The binder covered a long, mostly helical face of the small subunit of bacterial exodeoxyribonuclease 7. Leucines, tyrosines and a methionine made much of this surface hydrophobic, with acidic side chains along its borders.

Target sequence: MNNKTGKRNLEFLVKITPKDIEAMSYEDALKNLEEVVEELEREGTQLELGLQLYEIGTNLSKRCSRLLDDTEAKMLQLLGTINSPREENFDPEKDGR

Starting binder: MDEVLRELRDKFREVKRRPDEDDPDAFMEIKQLQQYAQDVFEEFYKRYRKNNGDDDDGIKEIIRATLKLMLDFIRFLRKVIKIRFKKIAKKQ

Folding the sequences together gives this model.
Amino acid sequence: MNNKTGKRNLEFLVKITPKDIEAMSYEDALKNLEEVVEELEREGTQLELGLQLYEIGTNLSKRCSRLLDDTEAKMLQLLGTINSPREENFDPEKDGR
Amino acid sequence: MDEVLRELRDKFREVKRRPDEDDPDAFMEIKQLQQYAQDVFEEFYKRYRKNNGDDDDGIKEIIRATLKLMLDFIRFLRKVIKIRFKKIAKKQ
């Protein structure tokens, strides 16, 4: 079942704030970015709306990139602990300080 | 417009062609492409405003094309992470 109505989705998308985006999971940010792109592909999008969606989409893209960057950093930390014997192979308290 | 978008797509294609799909530089280069796409939009929007908003269709096309590329960049980064995670799992 697709997102049957771009109209209701559009009303949601234009209300997304930068604060909302900073709280999103990767999956939510990616889904919203995909929906922004779909809305921009619709015929007849007015320029003012397009500019608004561009700003929202750009911020969603940056959120996605940051979360993927964090995931890469976590994987490199895990690889480092596996390959470098220490007193404790995993210590989230030291990483969380 | 078409020439600038083609250049952006060509740069992305270069990143994707690297023989090592888990190249550690791929994230940095994609971040640079994201900034470049934003710079492209800003330059076209500046021209649009200088022309008293005389090319609504042109700027709308740039909006659509640049955001579509940003989505493609994100999907590629996810692919790189999946490949790296798979390789780490095999080493264990």

The binder's third helix ran along this face, with its second helix alongside. All structures and binding outcomes here were computed, and none was measured. Each round mutated the running best, initially the starting binder. Mutated residues always belong to the binder, and the residues they touched belong to the target.

Round 1 changed proline 24 to valine, methionine 70 to leucine and leucine 77 to methionine. Pro24 had no steady contact, Met70 lay against Ser61, and Leu77 against Leu68. With these mutations, the binder was expected to bind about as tightly, and they were not kept. Val24 stayed clear of the target, Leu70 only grazed it, and Met77 touched Ser65 as well as Leu68. The hydrophobic swaps apparently balanced out.

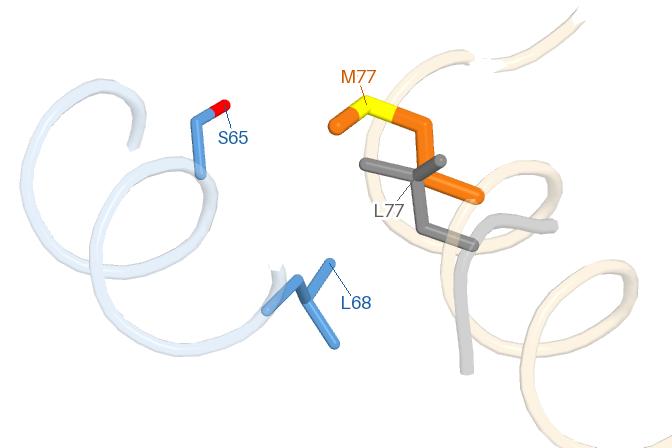
Leucine 77 to methionine near Ser65 and Leu68, with the old side chain gray, the new one orange and target residues blue. Each close-up shows one of several predicted models, with close polar atoms joined by dashes; the text follows the consensus of the predictions, so the two can differ.

Round 2 changed leucine 67 to arginine, leucine 71 to isoleucine and arginine 78 to histidine. Leu67 had rested on Leu40, Tyr54 and Gly57, and Leu71 on Leu33, Glu34 and Val37. Arg78 had touched Tyr26 and formed a salt bridge with Glu27. Predicted affinity was severely compromised. The binder adopted a different pose, with Arg67 hydrogen bonding to the Thr45 backbone, Ile71 on Leu40, and His78 on Leu33 and Glu34. Burying a charge is costly, which may have driven position 67 from its hydrophobic site.

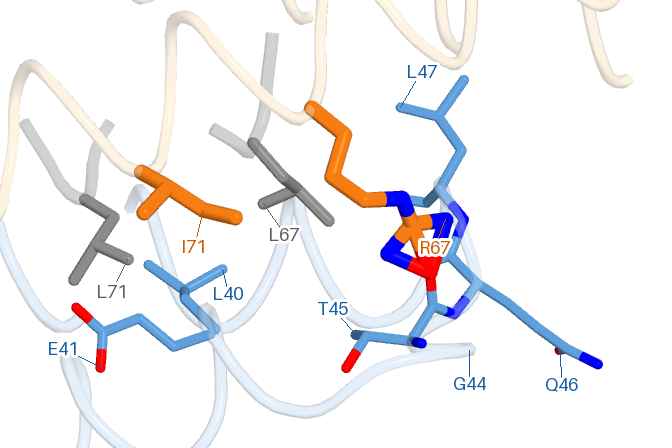
Leucine 67 to arginine and leucine 71 to isoleucine near target Leu40 and Thr45, with the old binder laid onto the new pose.

Round 3 changed phenylalanine 41 to leucine, leucine 67 to tyrosine and leucine 77 to isoleucine. Phe41, on the second helix, had touched Leu51 and Tyr54, the latter shared with Leu67, while Leu77 met Leu68. The set was a large downgrade to predicted binding. No reliable pose emerged, so contacts could not explain it, though tyrosine may have been too bulky and polar for position 67.

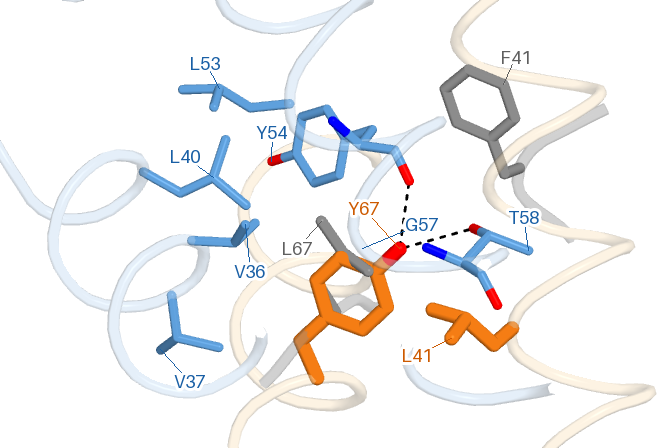
Leucine 67 to tyrosine and phenylalanine 41 to leucine near target Val37, Leu40 and Tyr54.

Round 4 changed leucine 67 to histidine, isoleucine 81 to threonine and arginine 84 to glutamate. Leu67 sat in its hydrophobic site, Ile81 touched Leu68 and Thr71, and Arg84 paired with Glu72 and leaned on Met75. The variant's predicted affinity sank far below the running best. In a different pose, His67 met Thr45, Thr81 met Tyr26 and Cys64, and Glu84 hydrogen bonded to Ser65 but lay near the like-charged Asp69. Lost hydrophobic packing and charge reversal could both have contributed.

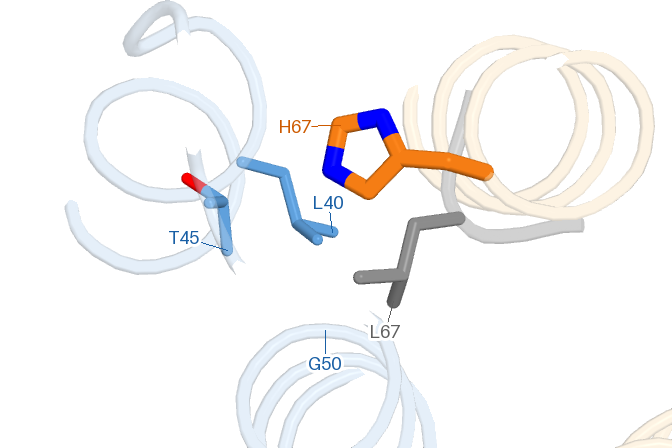
Leucine 67 to histidine near target Leu40, Thr45 and Gly50, with the old binder laid onto the new pose.

Round 5 changed tyrosine 45 to histidine, isoleucine 63 to threonine and leucine 67 to phenylalanine. Tyr45 had touched Leu51, and Ile63 had nestled among Leu40, Gly50, Leu51 and Tyr54, beside Leu67. This binder was expected to bind less tightly. His45 moved to Tyr54, Thr63 kept only Leu40 and Tyr54, and Phe67 spread onto Leu33, Val36 and Thr58. The pose shifted, pulling binder Ile59 and Lys60 off target Leu47. The larger ring may have gained neighbours at the expense of the overall fit.

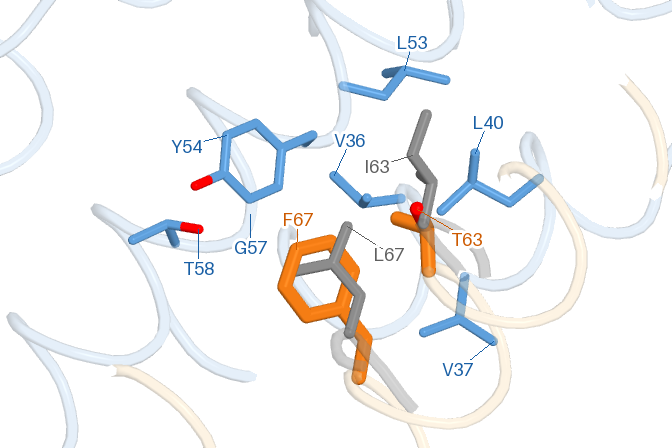
Leucine 67 to phenylalanine and isoleucine 63 to threonine near target Val36, Leu40 and Tyr54.

Round 6 changed isoleucine 63 to methionine, threonine 66 to isoleucine and methionine 70 to isoleucine. Ile63 filled the site beside Leu51, Thr66 brushed Tyr54, and Met70 touched Ser61. Predicted affinity was badly compromised. Without a dependable pose the cause remained unclear, but hydrophobic character alone was evidently insufficient.

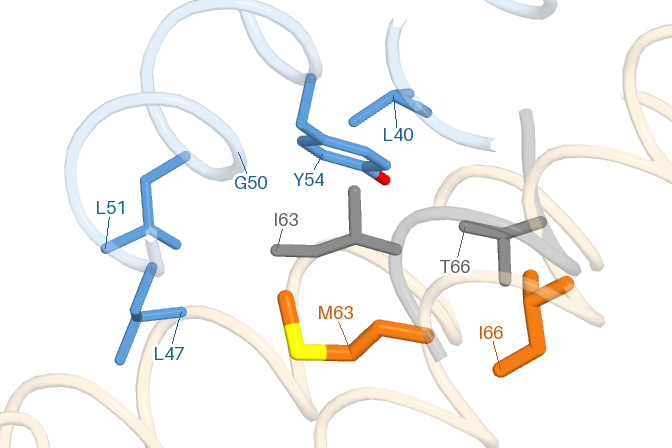
Isoleucine 63 to methionine and threonine 66 to isoleucine near target Leu51 and Tyr54, with the variant laid onto the earlier pose.

Round 7 changed phenylalanine 27 to tyrosine, isoleucine 63 to leucine and isoleucine 81 to alanine. Phe27 had lain against Leu68 and Glu72, Ile63 between Leu40 and Leu51, and Ile81 against Leu68 and Thr71. Together they were a major downgrade to modelled binding. The pose shifted, neither Tyr27 nor Leu63 held a steady contact, and Ala81 scarcely reached Leu68. Altered branching at 63 and lost bulk at 81 may have loosened separate anchors at once.

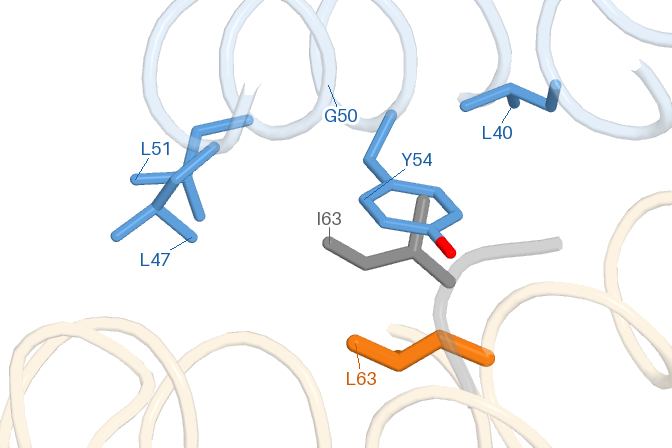
Isoleucine 63 to leucine near target Leu40, Leu51 and Tyr54.

Round 8 changed arginine 64 to lysine, arginine 78 to glutamine and isoleucine 81 to leucine. Arg64 had touched Leu40 and Glu41, Arg78 Tyr26 and Glu27, and Ile81 Leu68 and Thr71. The variant's predicted affinity rose above the running best, which it replaced. Lys64 kept Leu40, Gln78 traded the salt bridge for a hydrogen bond to Tyr26, and Leu81 extended to Glu72 and Met75. Leucine branches farther from the backbone and may have filled this site better, although no mutation was isolated.

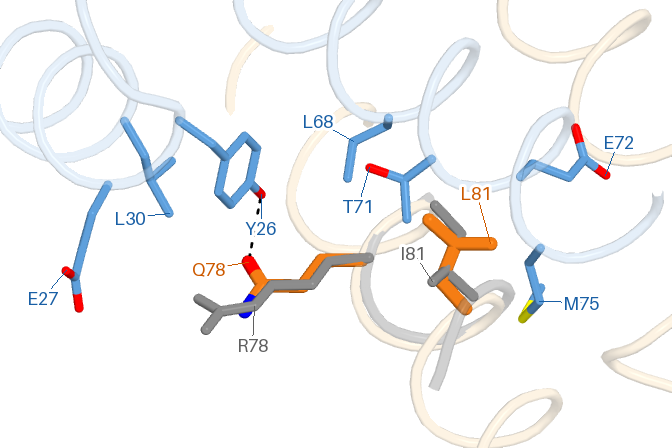
Isoleucine 81 to leucine and arginine 78 to glutamine near target Tyr26, Leu68 and Met75.

Round 9 changed arginine 75 to methionine, leucine 77 to isoleucine and phenylalanine 85 to leucine. Arg75 had formed a salt bridge with Glu34, Leu77 touched Leu68, and Phe85 touched Met75. Binding was expected to be about as tight, so the running best stood. The binder's new Met75 settled on target Leu30, while Ile77 and Leu85 kept the old partners. New salt bridges elsewhere may have offset packing lost by binder Phe27 and Phe41.

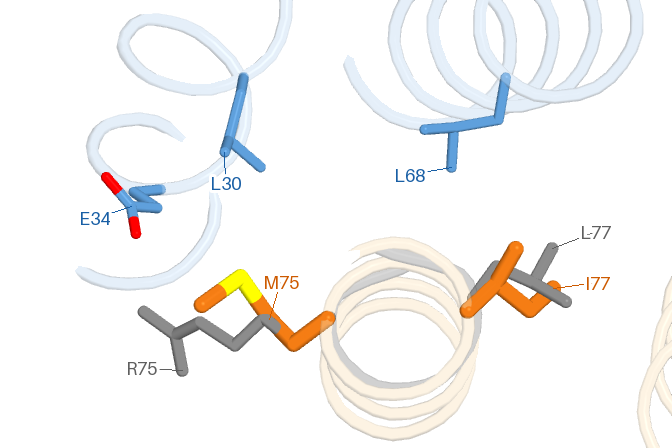
Arginine 75 to methionine and leucine 77 to isoleucine near target Leu30, Glu34 and Leu68.

Round 10 changed glutamine 34 to serine, glutamine 78 to isoleucine and leucine 81 to methionine. The glutamines had hydrogen bonded to Ser65 and Tyr26 respectively, and Leu81 spanned Leu68 to Met75. Computed affinity was heavily compromised. Ser34 lost contact, Ile78 packed against Tyr26, Leu30 and Leu68, and Met81 kept leucine's partners. The extra packing probably could not repay the lost hydrogen bonds.

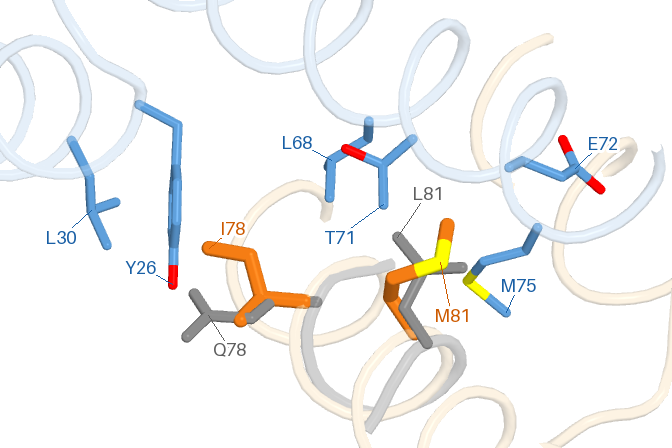
Leucine 81 to methionine and glutamine 78 to isoleucine near target Tyr26, Leu30 and Leu68.

Round 11 changed phenylalanine 27 to tyrosine, arginine 75 to leucine and lysine 91 to methionine. Phe27 now lay against Leu68, Asp69 and Glu72, Arg75 paired with Glu34, and Lys91 had no steady partner. The set was an upgrade to predicted binding and became the running best. Tyr27 hydrogen bonded to the Asp69 side chain and the backbone of Leu68 and Asp69, Leu75 covered Leu30, and Met91 reached Leu79. Each plausibly helped. Tyr27 had found no partner in round 7, suggesting that its value depended on the surrounding pose.

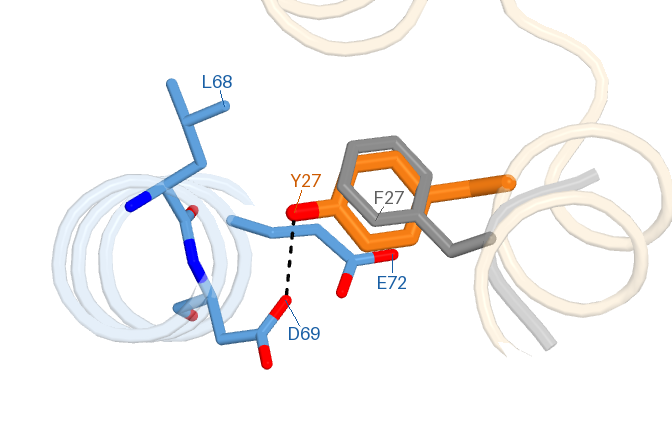
Phenylalanine 27 to tyrosine near target Leu68, Asp69 and Glu72.

Round 12 changed tyrosine 27 to arginine, phenylalanine 41 to methionine and isoleucine 63 to tryptophan. Tyr27 held its hydrogen bonds around Asp69, while Phe41 and Ile63 both touched Tyr54. The variant's predicted affinity fell below the running best. Arg27 moved to Leu76, Met41 touched Thr58 and made a backbone hydrogen bond to Tyr54, and Trp63 exchanged Leu40 for Leu47. Binder Asp56 and Ile59 lost target Leu47, perhaps displaced by the large ring.

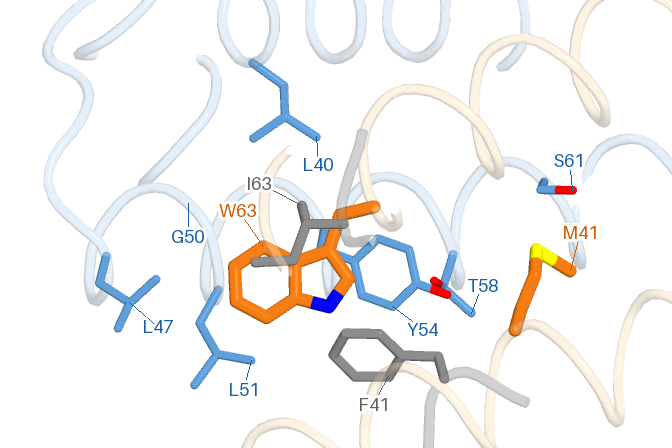
Isoleucine 63 to tryptophan and phenylalanine 41 to methionine near target Leu47, Leu51 and Tyr54.

Round 13 changed tyrosine 48 to methionine, isoleucine 59 to methionine and isoleucine 88 to aspartate. The first two had touched Leu47, and Ile88 had covered Met75, Leu78 and Leu79. The binder was expected to bind less tightly. Met48 moved to Leu51 and Met59 kept Leu47, but Asp88 only skimmed Leu79. A short, charged side chain probably suited that hydrophobic patch poorly.

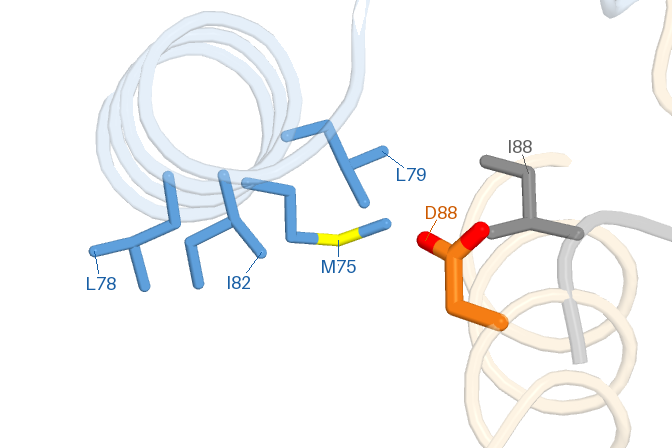
Isoleucine 88 to aspartate near target Met75, Leu78 and Leu79.

Round 14 changed lysine 68 to arginine, isoleucine 74 to threonine and leucine 77 to methionine. Lys68 had grazed Val37 and Glu41, Ile74 touched Tyr26, Cys64, Ser65 and Leu68, and Leu77 touched Leu68. Predicted affinity was essentially unaltered, and nothing was carried forward. Arg68 packed on Val37 and formed a salt bridge with Glu41, Thr74 kept only Tyr26 and Cys64, and Met77 retained Leu68. Gains and losses seemingly cancelled.

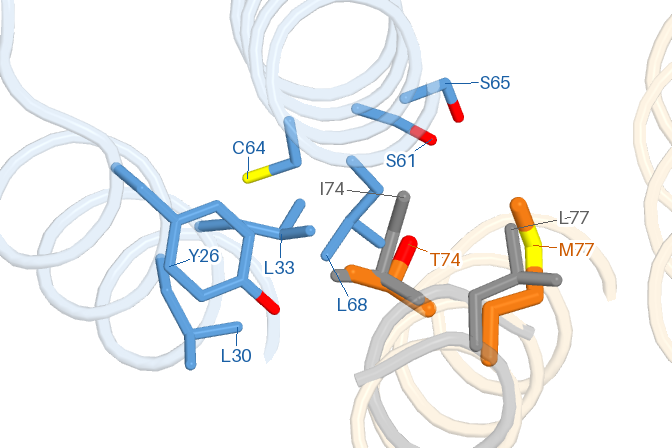
Isoleucine 74 to threonine and leucine 77 to methionine near target Tyr26, Cys64 and Leu68.

Round 15 changed tyrosine 27 to arginine, tyrosine 48 to arginine and aspartate 56 to tryptophan. Tyr27 had bonded to Leu68 and Asp69, and the other two touched Leu47. This was a steep downgrade to predicted binding. Arg27 formed salt bridges with Asp69 and Glu72, Arg48 lost contact, and Trp56 spread over the loop at Thr45, taking a backbone hydrogen bond there as binder Lys60 lost its own. The exposed salt bridges may have been worth less than the interactions they replaced.

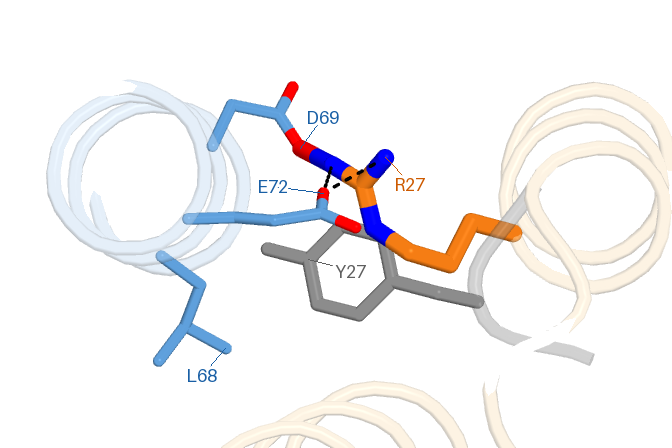
Tyrosine 27 to arginine near target Leu68, Asp69 and Glu72.

Round 16 changed tyrosine 27 to phenylalanine, leucine 77 to valine and methionine 91 to glutamate. Tyr27 had hydrogen bonded around Asp69, Leu77 touched Leu68, and Met91 touched Leu79. The variant's predicted affinity dropped far below the running best. Phe27 kept only Glu72, Val77 stayed on Leu68, and Glu91 had no steady contact. Removing the hydroxyl and placing a charge near Leu79 probably both mattered.

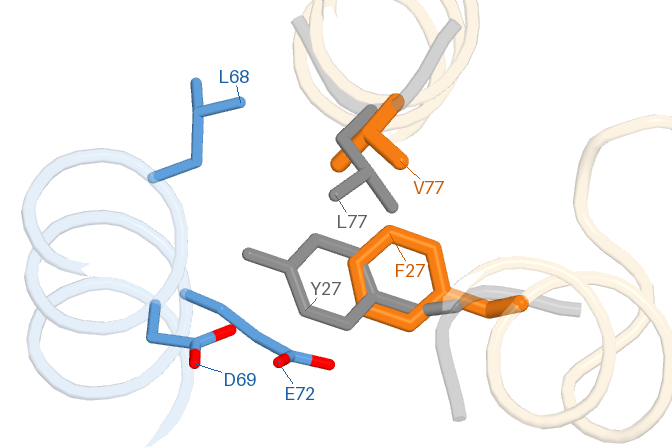
Tyrosine 27 to phenylalanine and leucine 77 to valine near target Leu68, Asp69 and Glu72.

The overall best came from round 11. It carried Lys64, Gln78 and Leu81 from round 8, plus Tyr27, Leu75 and Met91, and was predicted to bind more tightly than the starting binder through a confidently modelled interface.

Final binder: MDEVLRELRDKFREVKRRPDEDDPDAYMEIKQLQQYAQDVFEEFYKRYRKNNGDDDDGIKEIIKATLKLMLDFILFLQKVLKIRFKKIAKMQ

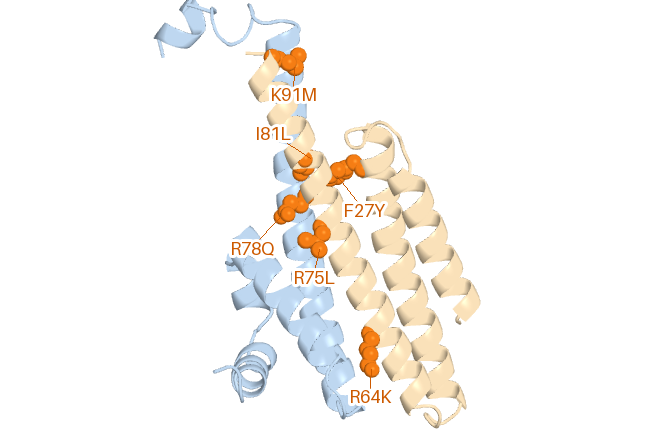
The final complex, with the target pale blue, the binder pale orange and side chains that differ from the start as orange spheres.

The predictions favored a closely fitted hydrophobic stripe along the binder's third helix. Binder Ile63 and Leu67 carried the region around target Leu40 and Tyr54, and every variant that replaced either fared worse, though always with other mutations present. The stripe continued with binder Leu71 on target Leu33 and Val37, Leu75 on Leu30, Leu81 between Leu68 and Met75, and Ile88 and Met91 around Leu79. Binder position 77 appeared more tolerant, accepting methionine or isoleucine.

At the borders, the predictions favored well-placed polar groups: binder Tyr27 and Lys31 at target Asp69, Gln34 at Ser65, Gln78 at Tyr26 and Arg84 at Glu72. They argued against charges on the hydrophobic patches, rings at binder positions 63 and 67, a small side chain at 81, and sacrificing an established fit for additional contacts or salt bridges.